# Reading the interface between a minibinder and TusA

The target is the sulfurtransferase TusA from Pseudomonadota.

Target sequence: MAHYDLDARRLLCPMPVIKTQNMAKKLAHGDTLTVLATDPGAKHDLPCWCRINGHKLIECKDLDGEIHITLELIKD

Starting binder sequence: SRELRRRQRRYYAPRFDEIRDQVINVFKEDDEIDVLELSDDQLLEKFIDAIAEHMEMRAPHLPSFARFHRAIYNQ

The predicted pose of the binder on its target:
């Protein structure tokens, strides 16, 4: 299990989700990814993206005006 | 669909200078794409492909995509 950060700050909808999807392609099952975003829509879109794709949402926090979303990759 | 792609291209092509750096940022994470070797037209097409995939499969479940979809169709 490895832990990664992805900087999606200053990206507007739908770009944070697209960037997350591209990163997830190169990660392994059980890896964790923390996505940093500033677009308010990411707070709803990224958890939804996790559910649709079968990944595990670990945490969604709003820290100092940034949205930090941590997920675990589930790849069968 | 072809109609969705046509509308997206019509919307984004005249705006590409404004979003180009963001599009490059997005595709840096894709190991199958060398963003430094792509023209603006090729970058735009990759972006449209990525959006179309999301809208065909998952867009009704992503709240901000609903606002985005309306902008594309009501322009």
């Amino acid at each position: 299990m490895a832990h990664y950060d992805l900087d999606a700050r200053r990206l507007l909808c739908p770009m944070p989700v697209i960037k997350t999807q591209n990163m997830a392609k190169k990660l392994a099952h059980g890896d964790t990814l923390t996505v940093l975003a500033t677009d308010p829509g990411a707070k709803h879109d990224l958890p939804c993206w996790c559910r649709i794709n079968g990944h595990k949402l670990i945490e969604c926090k709003d820290l100092d005006g940034e949205i930090h979303i941590t997920l675990e990759l589930i790849k069968d | 669909s072809r109609e969705l792609r046509r509308r997206q291209r019509r919307y984004y092509a005249p705006r590409f200078d404004e979003i180009r750096d963001q599009v490059i940022n997005v595709f840096k994470e894709d190991d199958e794409i060398d963003v430094l070797e792509l023209s603006d037209d090729q970058l735009l097409e990759k972006f449209i492909d990525a959006i179309a995939e999301h809208m065909e499969m998952r867009a009704p479940h992503l709240p901000s995509f609903a606002r985005f979809h309306r902008a594309i169709y009501n322009q």

Every structure and outcome here is a computed prediction, untested by experiment.

## Helix 2 and positions beyond it

Q: In the starting binder, Asn25 rests on target Leu11 and hydrogen-bonds to target Lys19, Glu53 has no steady contact, and Leu62 touches target Cys48. What do N25Q, E53Q and L62H do together?

A: Predicted affinity falls, so the start remains the parent sequence, the one on which further substitutions are made. The variant has no reliable modelled position on the target, and the three effects cannot be separated.

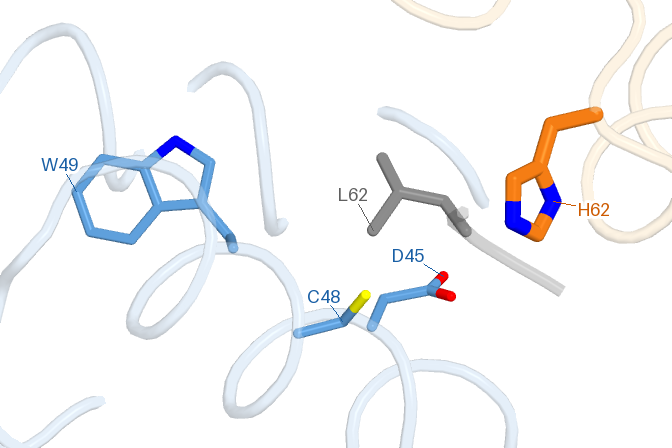
L62H overlaid on the parent's pose near target Asp45, Cys48 and Trp49, with the old side chain gray, the new one orange and target residues blue. The close-ups each come from a single predicted structure, whose polar contacts are dashed; a bond that most other predictions lack is treated as absent in the text.

Q: Lys28, in binder helix 2, makes no lasting contact with the target. Does K28Q matter?

A: Computed binding is about the same, and the substitution is not kept. Gln28 also stays clear of the target, so this charge seems dispensable. Nearby, binder Asp30 stops touching target Asn22.

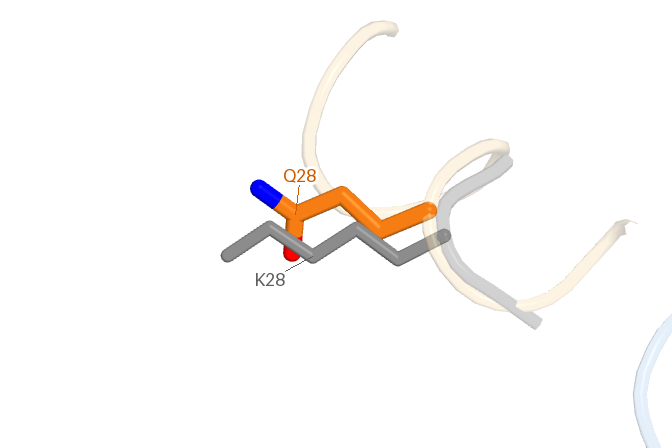
K28Q, with no target residue close enough to be drawn.

Q: What if N25Y alone puts an aromatic ring where binder Asn25 meets target Leu11 and Lys19?

A: The variant is predicted to bind more weakly and is dropped. Its placement is uncertain, but tyrosine may be too large to reproduce the short amide's hydrogen bond.

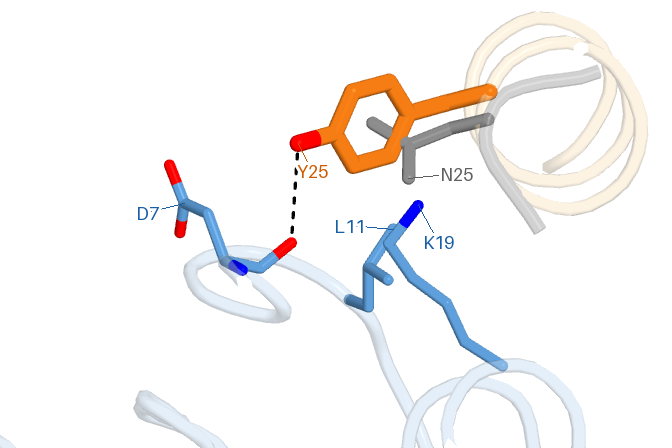
N25Y beside target Asp7, Leu11 and Lys19.

Q: Binder Phe27 only grazes target Asn22. In binder helix 4, Ser64 touches target Cys13 and hydrogen-bonds to target Asp45, while Phe65 lies against target Pro14. How do F27D, S64T and F65W fare?

A: Predicted affinity falls sharply, with no dependable complex, and the parent sequence stays. The new charge might disturb the binder's fold, or the larger side chains might crowd the target surface.

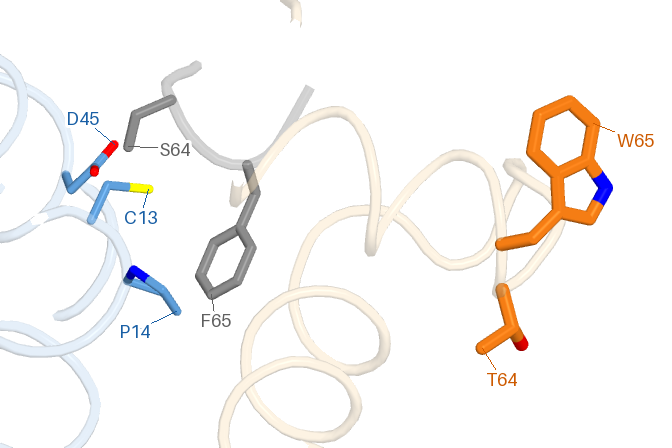
S64T and F65W overlaid on the parent's pose, near target Cys13, Pro14 and Asp45.

Q: Given that binder Phe27 scarcely reaches target Asn22, what does F27S do by itself?

A: It underperforms in silico, with no clear binding mode, and is set aside. So faint a contact does not explain the loss. The ring may instead support the binder's own packing, which neither serine nor aspartate could do well.

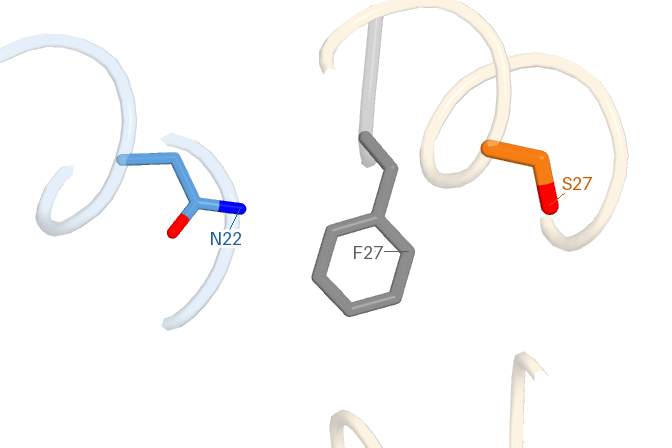
F27S next to target Asn22.

## Helix 3 and the surface around target Ile18

Q: Binder Ala50 sits against target Ile18, binder Glu53 has no steady partner, and binder Phe65 covers target Pro14. What follows from A50F, E53Q and F65V?

A: Computed binding goes down, and none is kept. Without a trustworthy structure, crowding at position 50 and lost nonpolar coverage at position 65 are both plausible.

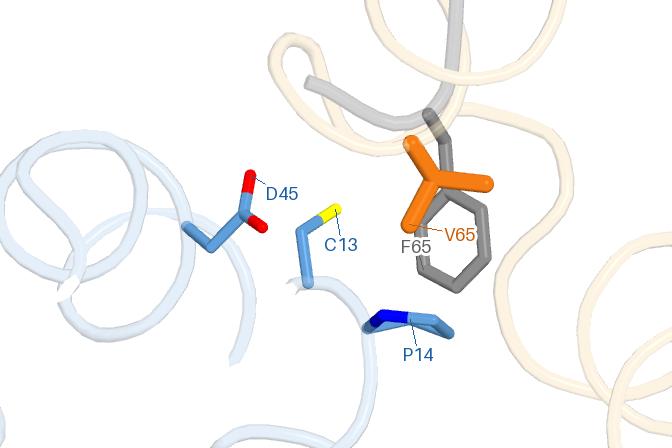
F65V near target Cys13, Pro14 and Asp45.

Q: His54, in binder helix 3, hydrogen-bonds to target Gln21. What happens with H54I?

A: Predicted affinity rises, and H54I enters the parent sequence. Ile54 gives up the hydrogen bond and nestles against target Val17 and Ile18, a nonpolar patch that probably suits a branched hydrocarbon better than a polar ring. Binder Phe47 also reaches target Pro14 and binder Met57 meets target Gln21, although binder Glu29 loses its salt bridge to target Lys26.

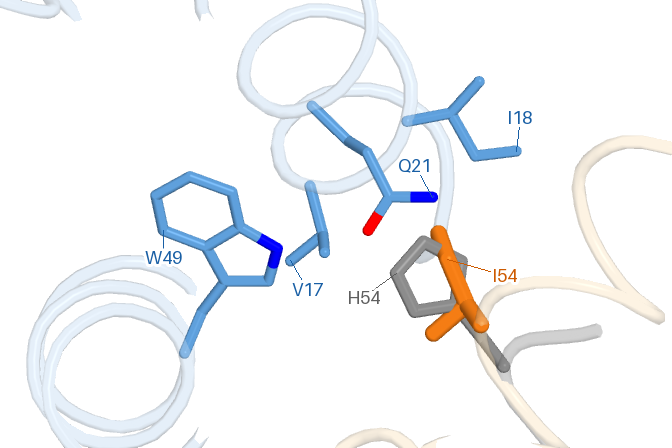
H54I among target Val17, Ile18, Gln21 and Trp49.

## The target's Leu11 loop and the adjoining helix

Q: Binder Asn25 still touches target Leu11 and hydrogen-bonds to target Lys19. What does N25Q, which lengthens the side chain by one carbon, do alone?

A: The variant is predicted to bind more weakly, so Asn25 stays. Gln25 retains the Leu11 contact but loses the hydrogen bond. Other contacts shift too, but with the tyrosine result this suggests that asparagine's short reach suits the site.

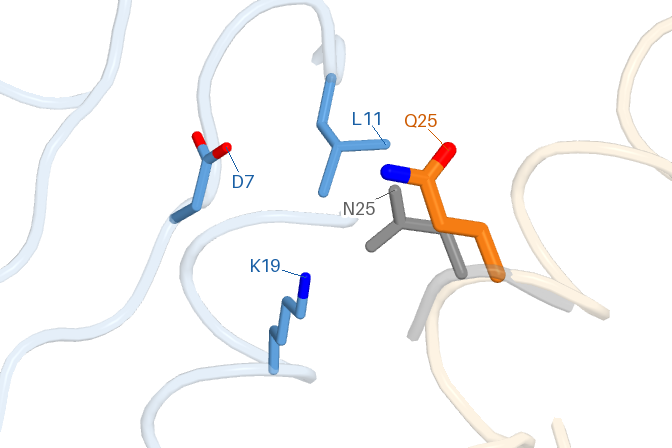
N25Q beside target Asp7, Leu11 and Lys19.

Q: Gln22, in binder helix 2, lies against target Leu11 and Met15 and hydrogen-bonds to the backbone of target Leu12. Binder Glu29 has a backbone hydrogen bond with target Lys26, and binder Met57 touches target Gln21. What comes of Q22E, E29N and M57L?

A: Computed binding goes down steeply, no convincing complex emerges, and the set is dropped. Glutamate cannot donate a hydrogen bond as glutamine can, which is one possible cause, though this round does not isolate it.

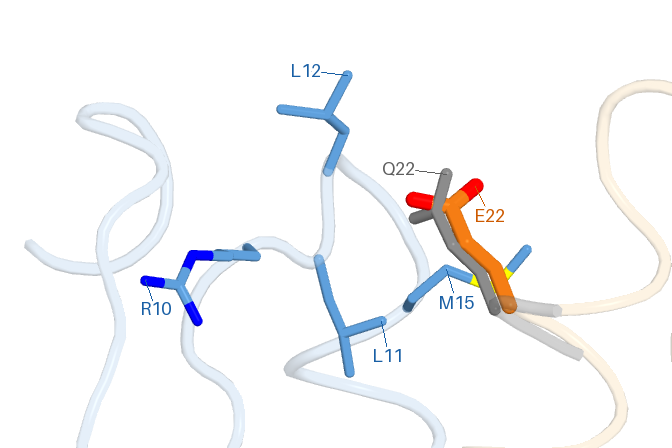
Q22E with target Arg10, Leu11, Leu12 and Met15.

Q: Q22A trims the side chain that meets target Leu11, Leu12 and Met15 to a methyl group. How does the design respond?

A: Predicted affinity falls a long way, and Gln22 is retained. The variant cannot be placed with confidence. Since alanine is comfortable in helices, the likely cause is the loss of glutamine's packing and hydrogen bond.

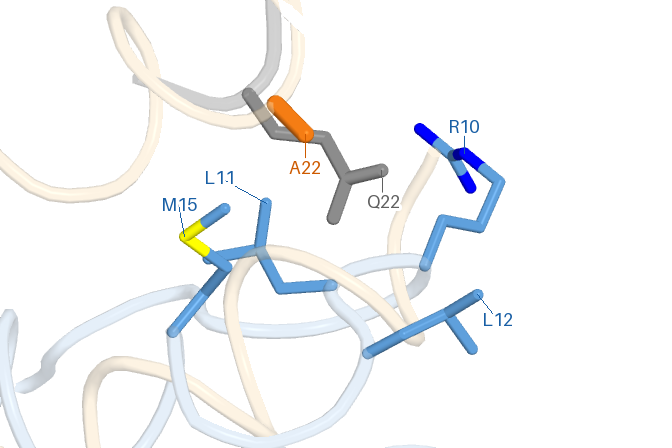
Q22A overlaid on the parent's pose, near target Arg10, Leu11, Leu12 and Met15.

Q: Binder Ile54 leans on target Val17 and Ile18. What is the effect of I54P?

A: It underperforms badly in silico, has no settled placement, and is discarded. Proline lacks the backbone amide hydrogen that a helix relies on, so it probably distorts helix 3 as well as covering less of the patch.

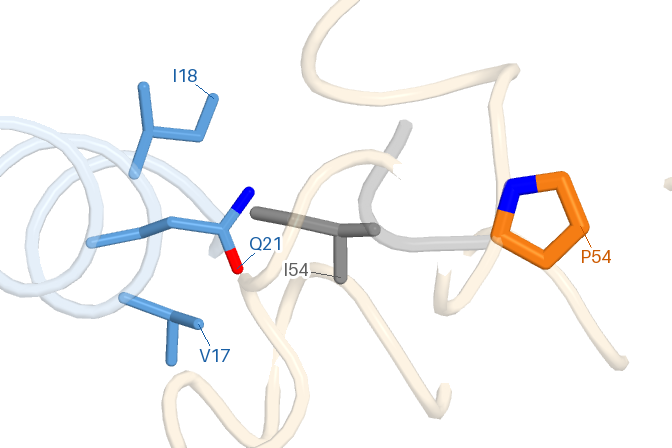
I54P overlaid on the parent's pose, near target Val17, Ile18 and Gln21.

Q: Binder Gln22 engages the target's Leu11 loop, binder Ile51 touches target Pro14, and binder Pro63 skims target His44, Asp45 and Cys48. What about Q22L, I51V and P63Y?

A: The variant is predicted to bind far more weakly, with no reliable geometry, and the parent sequence stands. Leucine's side chain cannot hydrogen-bond to target Leu12, which could be enough, but the other substitutions may contribute.

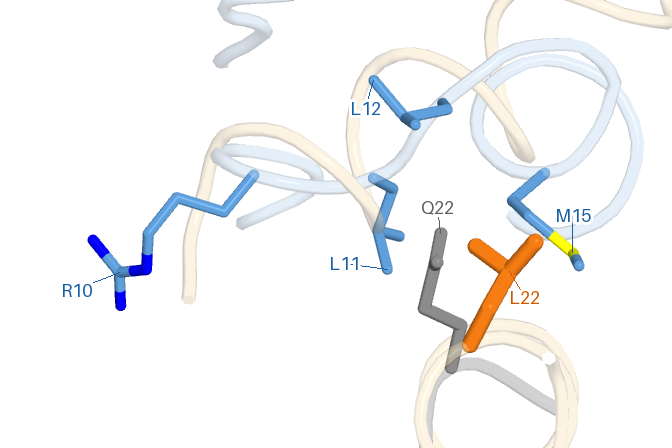
Q22L overlaid on the parent's pose, near target Arg10, Leu11, Leu12 and Met15.

Q: Q22Y, A50I and F65R replace residues that meet the target's Leu11 loop, Ile18 and Pro14, respectively. Which way does this round go?

A: Computed binding goes down heavily, and all three are dropped. The complex is too uncertain to inspect, but each is suspect: the glutamine is lost, a small side chain grows, and a charge replaces a nonpolar ring.

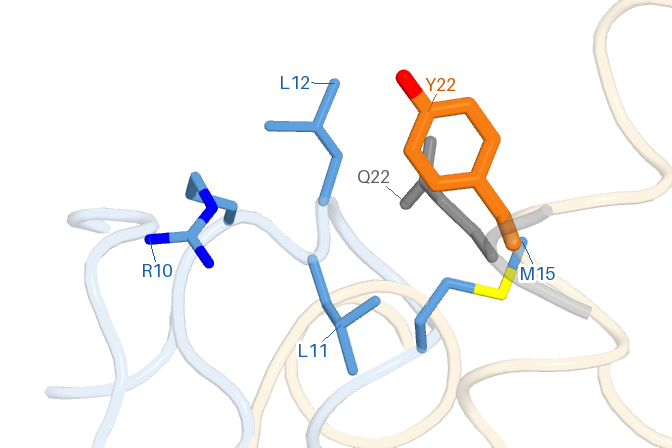
Q22Y overlaid on the parent's pose, near target Arg10, Leu11, Leu12 and Met15.

## The surfaces around target Cys48, Pro14 and Ile18

Q: Arg58, in binder helix 3, only brushes target Ile52 in the current parent. What does R58M do?

A: Predicted affinity rises sharply, and R58M joins H54I in the parent sequence. Met58 settles among target Val17, Asp45, Cys48 and Ile52. A flexible, uncharged side chain probably fits this largely nonpolar site better than arginine, whose charge is costly to bury. The gain comes even though binder Phe47 loses contact with target Pro14 and Ile18.

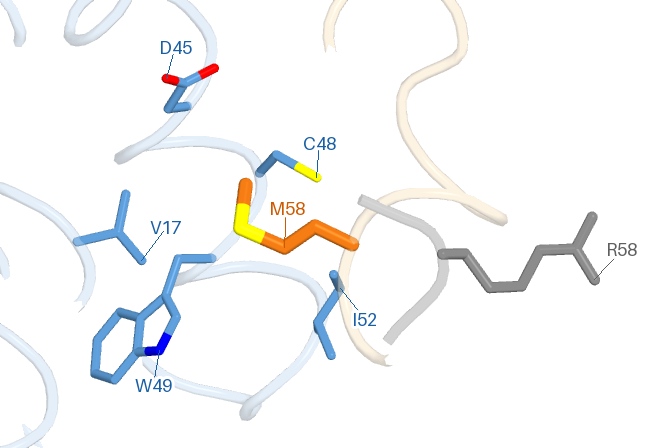
R58M, with the old binder overlaid on the new pose, among target Val17, Asp45, Cys48, Trp49 and Ile52.

Q: Binder Ile51 now contacts target Pro14 and Ile18. How does I51H compare?

A: Computed binding is essentially unchanged, so the parent sequence stays. His51 keeps only the Pro14 contact, while binder Phe47 regains target Ile18 and binder Ile19 regains target Met15, perhaps in compensation.

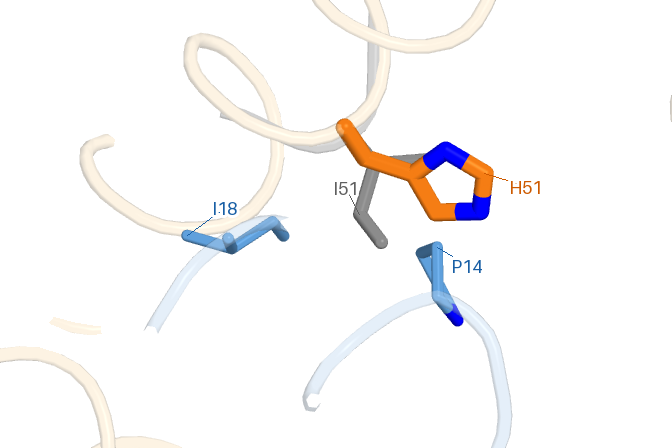
I51H beside target Pro14 and Ile18.

Q: Binder Ile51 touches target Pro14 and Ile18, the binder's loop residue Leu62 lies along target His44, Asp45 and Cys48, and binder Phe68 meets target Cys13. What results from I51L, L62S and F68L?

A: The variant outperforms its parent in silico, and all three are carried forward. Leu51 keeps the same partners, Ser62 hydrogen-bonds to target Asp45, and Leu68 rests on target Pro14. A hydroxyl is a natural partner for a carboxylate, and the leucines may fit well around the proline ring, but no single substitution can be credited.

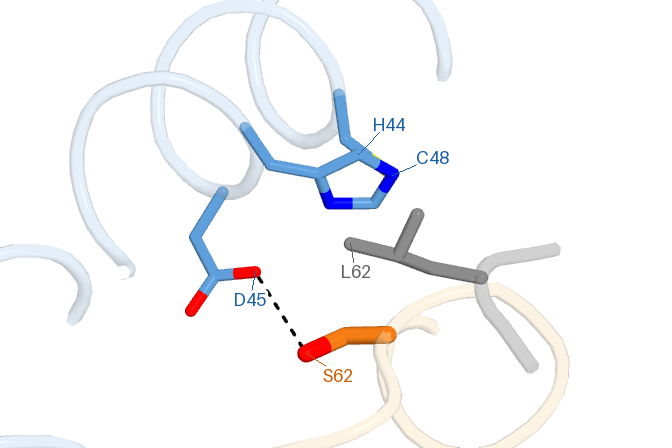
L62S near target His44, Asp45 and Cys48.

Q: Binder Asp30 has no steady contact, and binder Leu51 covers target Pro14 and Ile18. Binder Glu53 now hydrogen-bonds to target Gln21 and forms a salt bridge with target Lys25. What do D30Q, L51W and E53S bring?

A: Predicted affinity falls, and the set is not kept. Gln30 reaches target Asn22 and Trp51 keeps leucine's partners, but Ser53 loses both polar interactions. That loss may be responsible, as may tryptophan's bulk, since binder Ala50 and Leu68 also part from target Ile18 and Pro14, respectively.

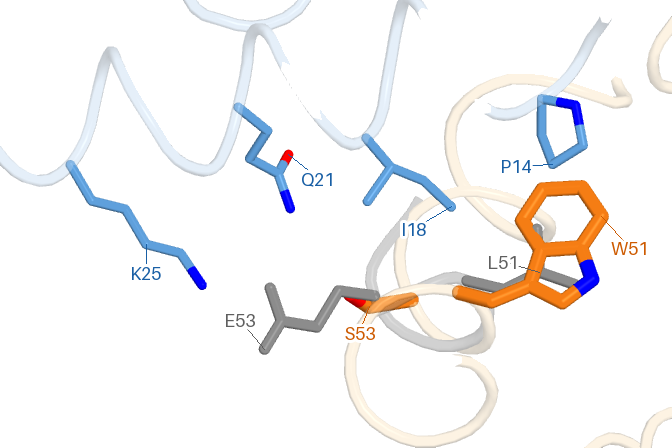
L51W and E53S with target Pro14, Ile18, Gln21 and Lys25.

Q: Binder Gln22 holds the target's Leu11 loop, binder Val26 contacts target Met15, Ile18 and Lys19, and binder Met58 now lies against target Asp45, Cys48 and Trp49. How do Q22F, V26W and M58W fare?

A: The variant is predicted to bind much more weakly and is discarded. No credible complex is modelled. The large rings may overfill their sites, though losing Gln22 could explain the result alone.

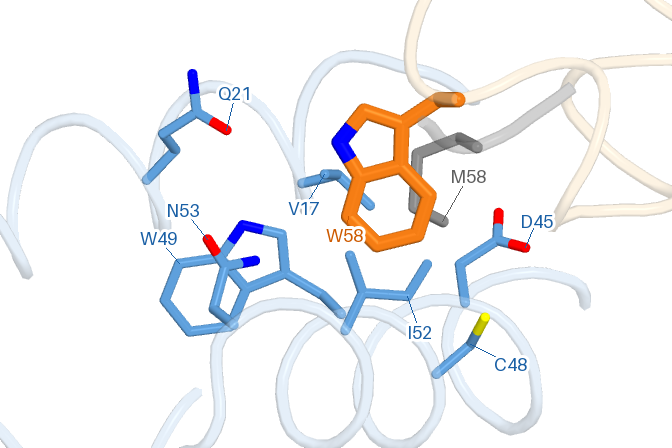
M58W among target residues including Val17, Asp45, Cys48, Trp49 and Ile52.

Q: Binder Ala50 touches target Ile18. What happens when A50L enlarges it?

A: Computed binding goes down, so Ala50 stays. Leu50 reaches target Asn22 as well as Ile18, but binder Val26 loses target Ile18, binder Phe47 loses target Pro14, and binder His61 loses target Cys48. The extra bulk may push other residues out of place, consistent with the rounds containing A50F and A50I.

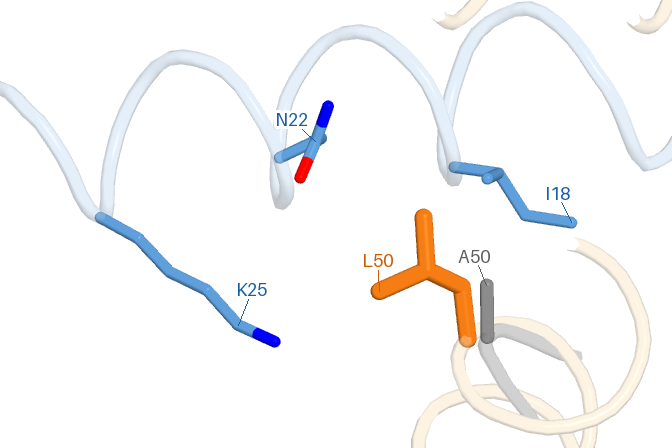
A50L beside target Ile18, Asn22 and Lys25.

## The whole interface

The best design carries I51L, H54I, R58M, L62S and F68L. It is predicted to bind far more tightly than the start, through a confidently modelled interface.

Best binder sequence: SRELRRRQRRYYAPRFDEIRDQVINVFKEDDEIDVLELSDDQLLEKFIDALAEIMEMMAPHSPSFARLHRAIYNQ

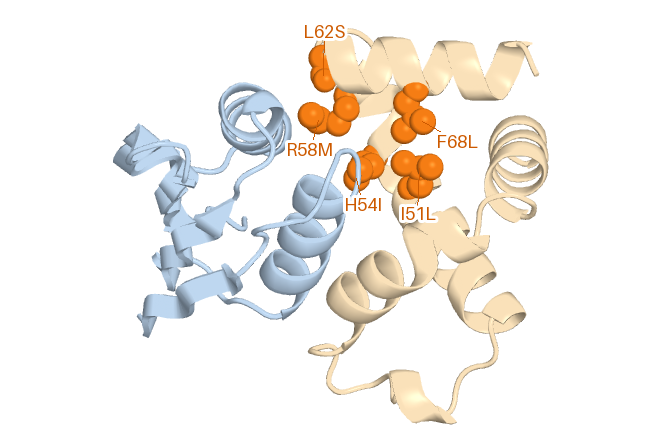
The whole complex, with the target pale blue, the binder pale orange and side chains that differ from the start as orange spheres.

The predictions favor nonpolar side chains of moderate size over target Pro14, Met15, Val17 and Ile18 and around target Cys48. Binder Ile54 and Met58 have the clearest support, each from a single substitution, while binder Val26, Phe47, Leu51, Phe65 and Leu68 extend the coverage. Binder position 51 also tolerates histidine, whereas position 50 does best as a small alanine.

Around this patch, the predictions favor well-matched polar groups: binder Gln22 for the backbone of target Leu12, and binder Asn25 for target Lys19. Pairing binder Glu53 with target Gln21 and Lys25, and binder Ser62 with target Asp45, may help too, though neither is tested alone. The changes to avoid, as modelled, are replacing Gln22, enlarging Asn25 or Ala50, making Phe27 polar, and putting proline at position 54 in the binder's third helix.